Student: What is the starting design, and how does it sit on its target?

Tutor: It is a nanobody against a retrotransposon Copia-like N-terminal domain-containing protein from Pentapetalae. Every structure and binding effect here comes from computed models of the complex, not from measurement. Both chains are numbered sequentially, without an antibody numbering scheme.

Target: MTGKEKTSPKFEDPNHPLYLHHSDHPGVVLVSQPLAEDNYSTWSRAMMMALRAKNKVGFVDGSLEKPGSSSADELQQWNRCNDMVKSWLLNSLSREIAPSVIYCDLALEIWALEIWVELKERF

Starting nanobody: QVQLQESGGGLVQAGGSLRLSCAASGSTLSTSLNGWYRQAPGKQREFVAISFRDFKAYAGSVKGRFTISRDNAKNTVYLQMNSLEPEDTAVYYCNVLERGGRYWGQGTQVTVSA

The predicted pose of the binder on its target:
Amino acid sequence: MTGKEKTSPKFEDPNHPLYLHHSDHPGVVLVSQPLAEDNYSTWSRAMMMALRAKNKVGFVDGSLEKPGSSSADELQQWNRCNDMVKSWLLNSLSREIAPSVIYCDLALEIWALEIWVELKERF
Amino acid sequence: QVQLQESGGGLVQAGGSLRLSCAASGSTLSTSLNGWYRQAPGKQREFVAISFRDFKAYAGSVKGRFTISRDNAKNTVYLQMNSLEPEDTAVYYCNVLERGGRYWGQGTQVTVSA
């Protein structure tokens, strides 16, 4: 009826890993303190708690694998969720860190590179 | 200038194994995000595996069969591919993600015959 894609019924289940609540949007701020050079441990713990509450940890630890192209509906929903998690991670970064991750395609790449901020502090 | 040279591709029968290598210059792999993507004819380039220090992640279609590893002394990243299937046929690309951008090798062809 509408010109917009409608979410498949299985993705409307709040327990489904690809579920997105109507309040989930790219502008949401999940952690109060942006990732900076000296707060990785606190930031990562807070971010992980937020992602767990949203059932999205699989996008950063790799356990929720990207579907193959033969499952178009699942692939499209997965991409939406991945882009949402990317947005949340990007929103949580300081201005100094964000340019390092702008070329990432996957949320898990951003998460992996945030470890790099911790290691940079050794120098 | 980052330069990446893939090697190790070839023709293999289903069930076989190959190890891909990617030697890097202009980038230090021990401190960069690096990995492997692949592109089959007529398909989009897809994620296969990444490594950043001790962090590793895999596409679901290859998990348990493929292993990424790195030799820091040789500045080389590897992809060990076991239990190969015809669906693994693709050009495999090494890539490095750094502050200045994402860099790609020329690719190495992997062909898995039934």

The binder's CDR2 lies along a target helix, with I50 and A57 on L108, F55 on A112, F52 on A112, L113, I115 and W116, and R53 on L119. L33 in CDR1 rests on the target's E109 and L113, and L97 in CDR3 on its Y103, C104 and L113. The binder's Y37 and R102 make polar contacts with target E109.

Student: What happens with L97->N and R99->N in CDR3?

Tutor: The pair is predicted to weaken binding. L97 sat against the target's Y103, C104 and L113, while R99 only grazed the surface, and the variant has no reliable pose. Losing a hydrophobic contact may be the cause, but the two substitutions are not separated.

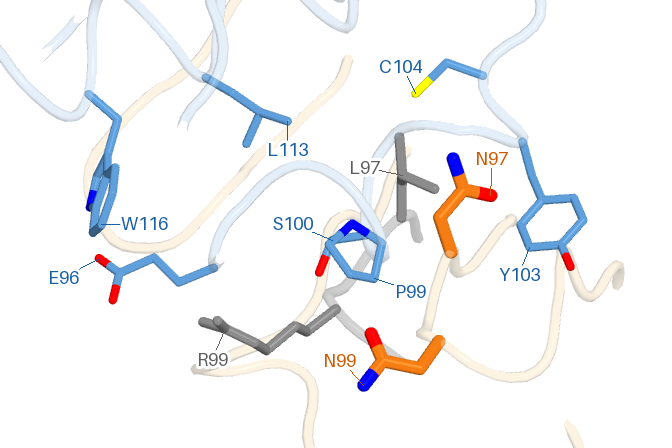
L97->N and R99->N near target S100, Y103, C104 and L113, with old side chains gray, new ones orange and target residues blue. Throughout, dashed lines are the polar contacts of just the one model drawn; the text follows the consensus of the predictions, so the two can differ.

Student: And F52->R with F55->R in CDR2?

Tutor: This variant ranks lower. Both rings lay on the target helix around A112, and with arginines the model cannot place the binder with confidence. That mostly nonpolar surface probably offers little to charged groups.

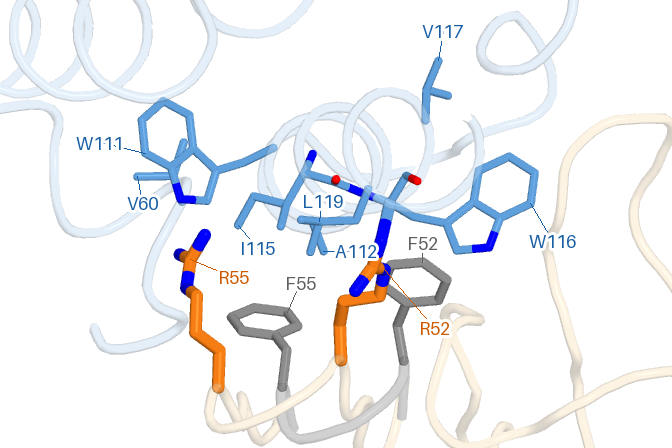
F52->R and F55->R beside target W111, A112, I115 and W116.

Student: What about R53->V, also in CDR2?

Tutor: Predicted binding is essentially unchanged, so the starting design remains the running best. Valine touches target L119 as arginine did, suggesting the charge matters little here. New hydrogen bonds to target E65 elsewhere bring no net gain.

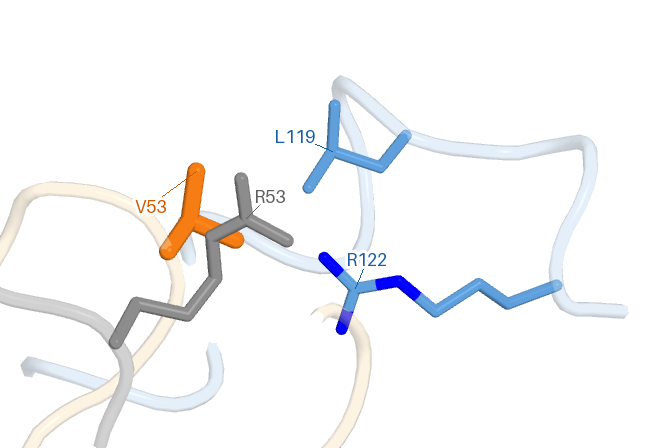
R53->V beside target L119 and R122.

Student: How does R102->D in CDR3 fare?

Tutor: The predicted effect is negative. R102 formed a salt bridge with target E109, and with aspartate the pose becomes uncertain. Acid facing acid would be expected to repel.

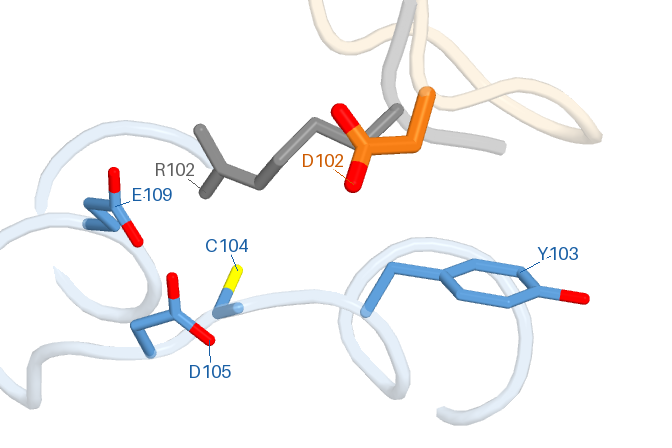
R102->D, laid onto the earlier pose, near target D105 and E109.

Student: And the longer acid, R102->E?

Tutor: It too is a poorer predicted binder, with no dependable pose. Extra reach cannot restore the bridge to target E109 when the charge is still reversed.

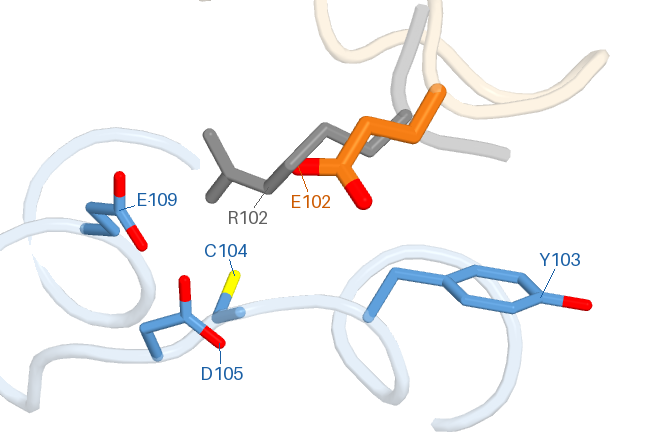
R102->E, laid onto the earlier pose, near target Y103, D105 and E109.

Student: What does F55->Y do?

Tutor: It is predicted to strengthen binding and becomes the running best. Phenylalanine touched only target A112, whereas tyrosine spreads over W111, A112 and I115. The binder's S61 and R99 also gain backbone hydrogen bonds, while F52 leaves target I115. The hydroxyl may help seat the ring.

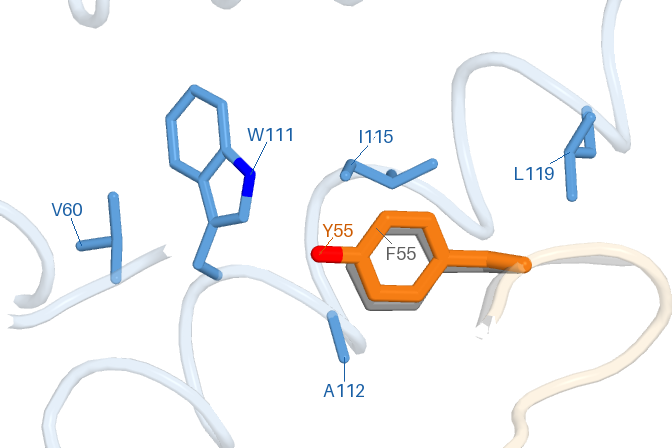
F55->Y, with the old binder laid onto the new pose, beside target W111, A112 and I115.

Student: With Y55 in place, what about F52->I?

Tutor: That ranks higher and is carried forward. The ring lay on the target's L113 and W116, and isoleucine lies on A112 and W116. A compact, branched hydrophobe plausibly fits closer to the helix at the small alanine.

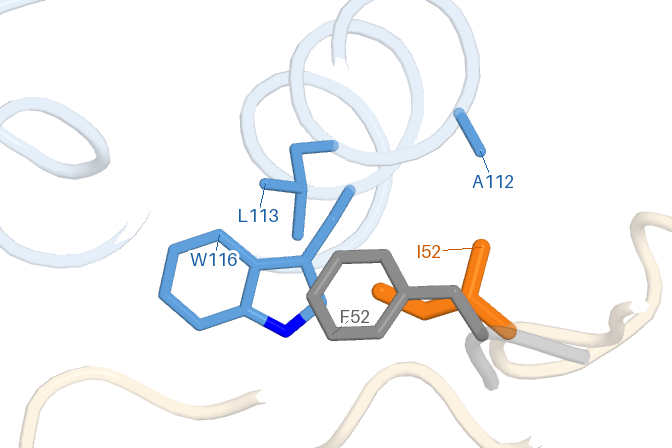
F52->I beside target A112, L113 and W116.

Student: And Y55->G with Y58->L, both in CDR2?

Tutor: The pair is computed to be strongly unfavorable, and no trustworthy pose emerges. Y55 covered the target's A112 and I115, while Y58 only brushed the D61 to S63 stretch. Removing the ring at 55 is the likelier cause, though it is not isolated.

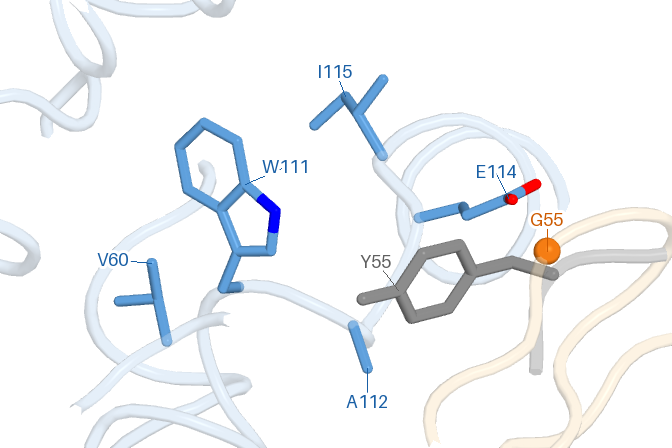
Y55->G near target W111, A112 and I115.

Student: How about R102->L?

Tutor: The predicted effect is large and negative. In the running best, R102 bridges the target's D105 and E109, lies against Y103 and hydrogen bonds to its backbone. Leucine can make none of those polar contacts, and the pose is unresolved. Merely avoiding negative charge seems insufficient.

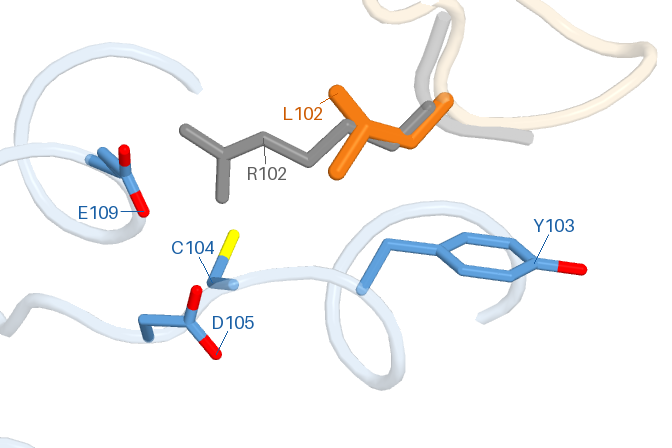
R102->L, laid onto the earlier pose, near target Y103, D105 and E109.

Student: What comes of Y58->S with L97->P?

Tutor: This ranks far lower. Position 58 stays marginal, but proline keeps no lasting hold where L97 met the target's Y103, C104 and L113. The binder's R102 also stops packing on Y103. Proline may distort CDR3, although the serine could contribute.

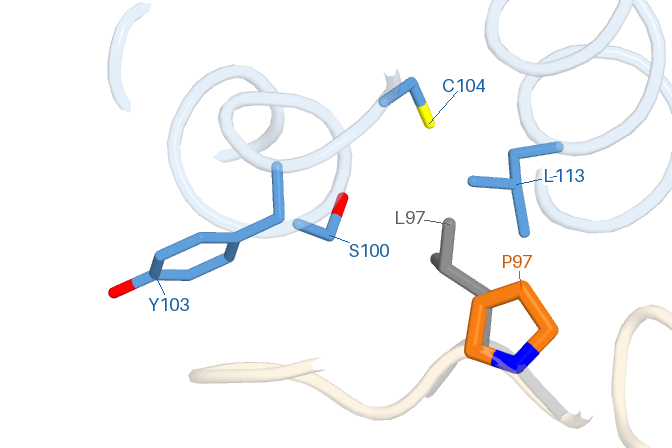
L97->P near target Y103, C104 and L113.

Student: What if Y55->F restores the original ring?

Tutor: It is predicted to weaken binding. Phenylalanine still covers the target's A112 and I115 and even reaches W111, so the contacts do not explain the drop. Still, both directions of this swap favor the hydroxyl.

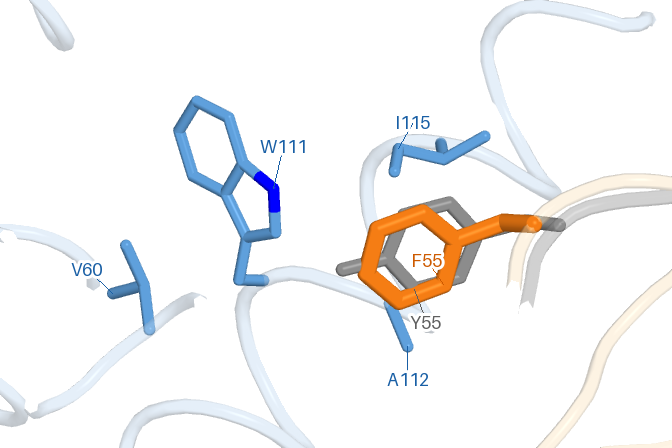
Y55->F beside target W111, A112 and I115.

Student: And L97->I with G100->R in CDR3?

Tutor: Together they give a better predicted binder, the new running best. Isoleucine keeps target C104 and trades Y103 and L113 for S100 and E109. Where glycine hardly met target Y103, R100 makes a backbone hydrogen bond to it. Either could drive the gain, which comes despite binder E46 nearing the like-charged target E65.

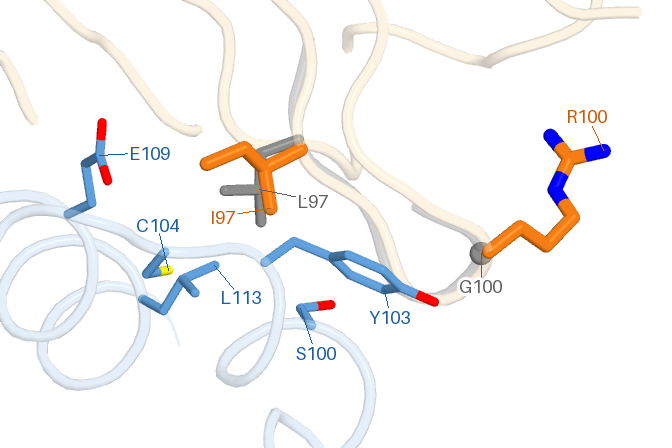
L97->I and G100->R near target S100, Y103, C104 and E109.

Student: What do L33->I and I52->L do?

Tutor: They are predicted to weaken binding sharply. Residue 33 keeps target L113 but moves from E109 to A112, leucine 52 retains A112 and W116, and the binder's I97 loses target S100. These are only isomer swaps, so side-chain shape appears to matter, though either could be responsible.

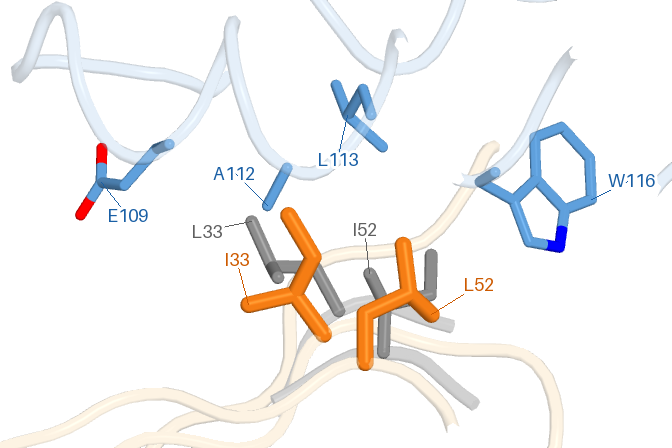
L33->I and I52->L beside target E109, A112, L113 and W116.

Student: And Y55->W with Y58->L?

Tutor: The variant ranks lower. Tryptophan adds target W111 to tyrosine's A112 and I115, position 58 remains peripheral, and the binder's I97 slips off target S100. The bigger ring may nudge the binder out of place, but leucine's share is unknown.

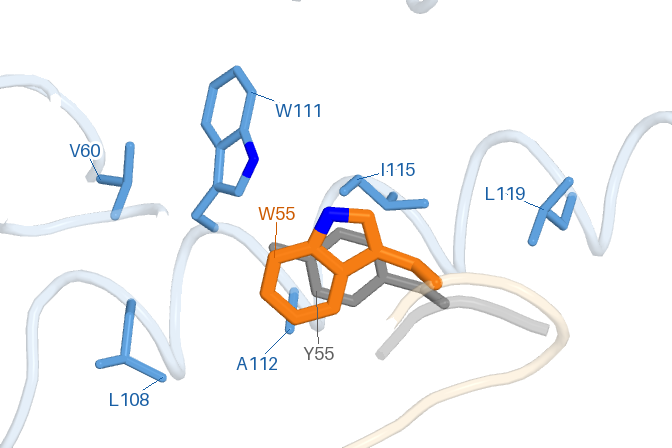
Y55->W beside target W111, A112 and I115.

Student: How does I52->L fare with G101->A in CDR3?

Tutor: The combination is computed to be unfavorable. Leucine keeps target W116 but exchanges A112 for L113, and alanine, like glycine, just skims Y103. Binder I97 again loses target S100. Both variants with L52 fall behind, hinting at a preference for isoleucine without isolating it.

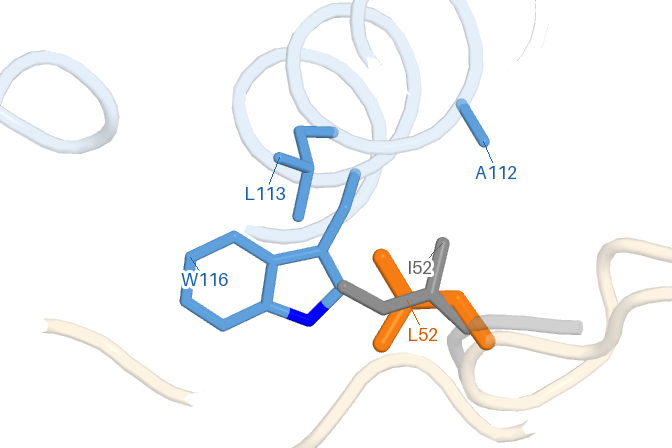
I52->L beside target A112, L113 and W116.

Student: What about I97->W and E98->N?

Tutor: That is a much poorer predicted binder. Tryptophan keeps target C104 but swaps S100 and E109 for L113, while residue 98 makes only glancing contact either way. The whole pose shifts, and binder L33 leaves target E109. The indole may be too bulky for this spot.

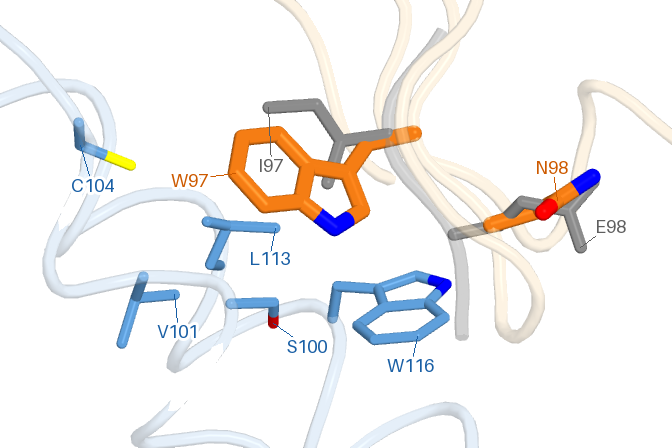
I97->W and E98->N, with the old binder laid onto the new pose, near target S100, C104, L113 and W116.

Student: And Y58->Q with R102->Y?

Tutor: The predicted effect is strongly negative. Glutamine stays at the fringe, like Y58. Tyrosine 102 packs on target Y103 and hydrogen bonds to E109, but the salt bridges to D105 and E109 and the backbone bond to Y103 vanish. Lost positive charge would fit every substitution at 102, though Q58 may contribute.

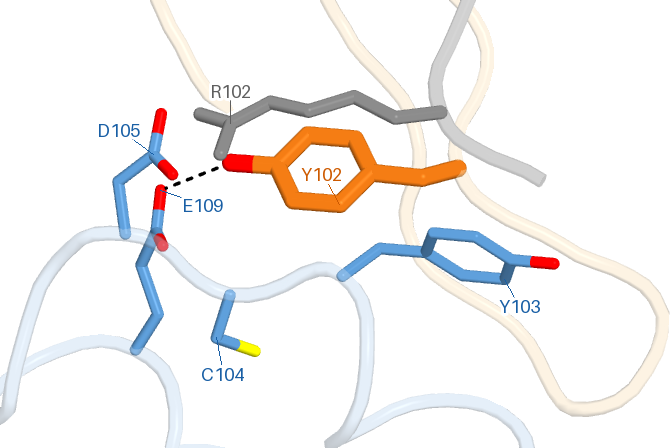
R102->Y near target Y103, D105 and E109.

Student: What happens with R53->G and A57->I in CDR2?

Tutor: The pair is predicted to strengthen binding and is kept. Glycine largely gives up arginine's contact with target W116. Alanine scarcely reached target D61, whereas isoleucine packs on D61 and L108. Binder Y55 now hydrogen bonds to target W111, and I50 meets E109. Isoleucine plausibly fills spare room, but glycine may also help the loop settle.

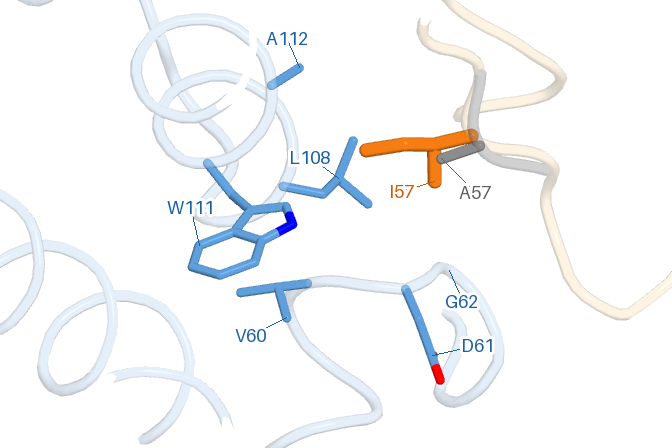
A57->I beside target V60, D61, L108 and W111.

Student: Which design comes out best overall?

Tutor: This one, carrying F52->I, R53->G, F55->Y, A57->I, L97->I and G100->R. It ranks far above the start, with a confidently predicted interface.

Final nanobody: QVQLQESGGGLVQAGGSLRLSCAASGSTLSTSLNGWYRQAPGKQREFVAISIGDYKIYAGSVKGRFTISRDNAKNTVYLQMNSLEPEDTAVYYCNVIERRGRYWGQGTQVTVSA

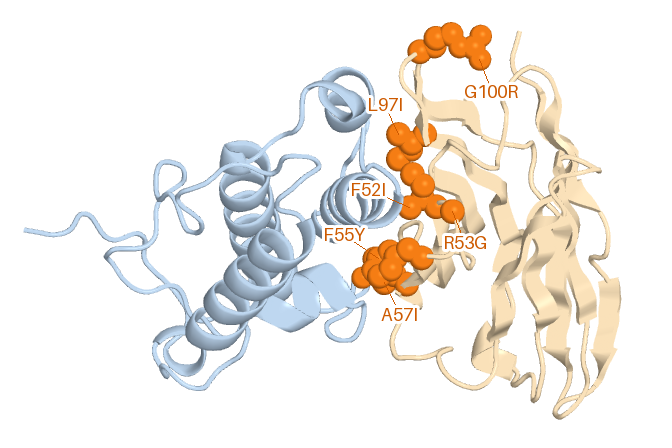
The final complex, with the target pale blue, the binder pale orange and side chains that differ from the start as orange spheres.

Student: So what does this target want from a binder?

Tutor: The predictions favor close hydrophobic cover of the target helix from L108 to W116, with isoleucine at binder position 52 and tyrosine at 55, whose hydroxyl can bond to target W111. They favor arginine at 102, facing the target's D105 and E109, and a medium aliphatic residue at 97 against C104. The binder's L33, Y37, F47 and I50 complete the core, and G60 and S61 bond to target E65. Binder I57 with G53, and I97 with R100, are supported only as pairs.

They disfavor acidic or neutral replacements at 102, and phenylalanine at 52 or 55. On evidence from paired substitutions, they also argue against arginine at 52 and 55, glycine or tryptophan at 55, and asparagine, proline or tryptophan at 97. Even leucine and isoleucine should not be assumed interchangeable at 33 and 52.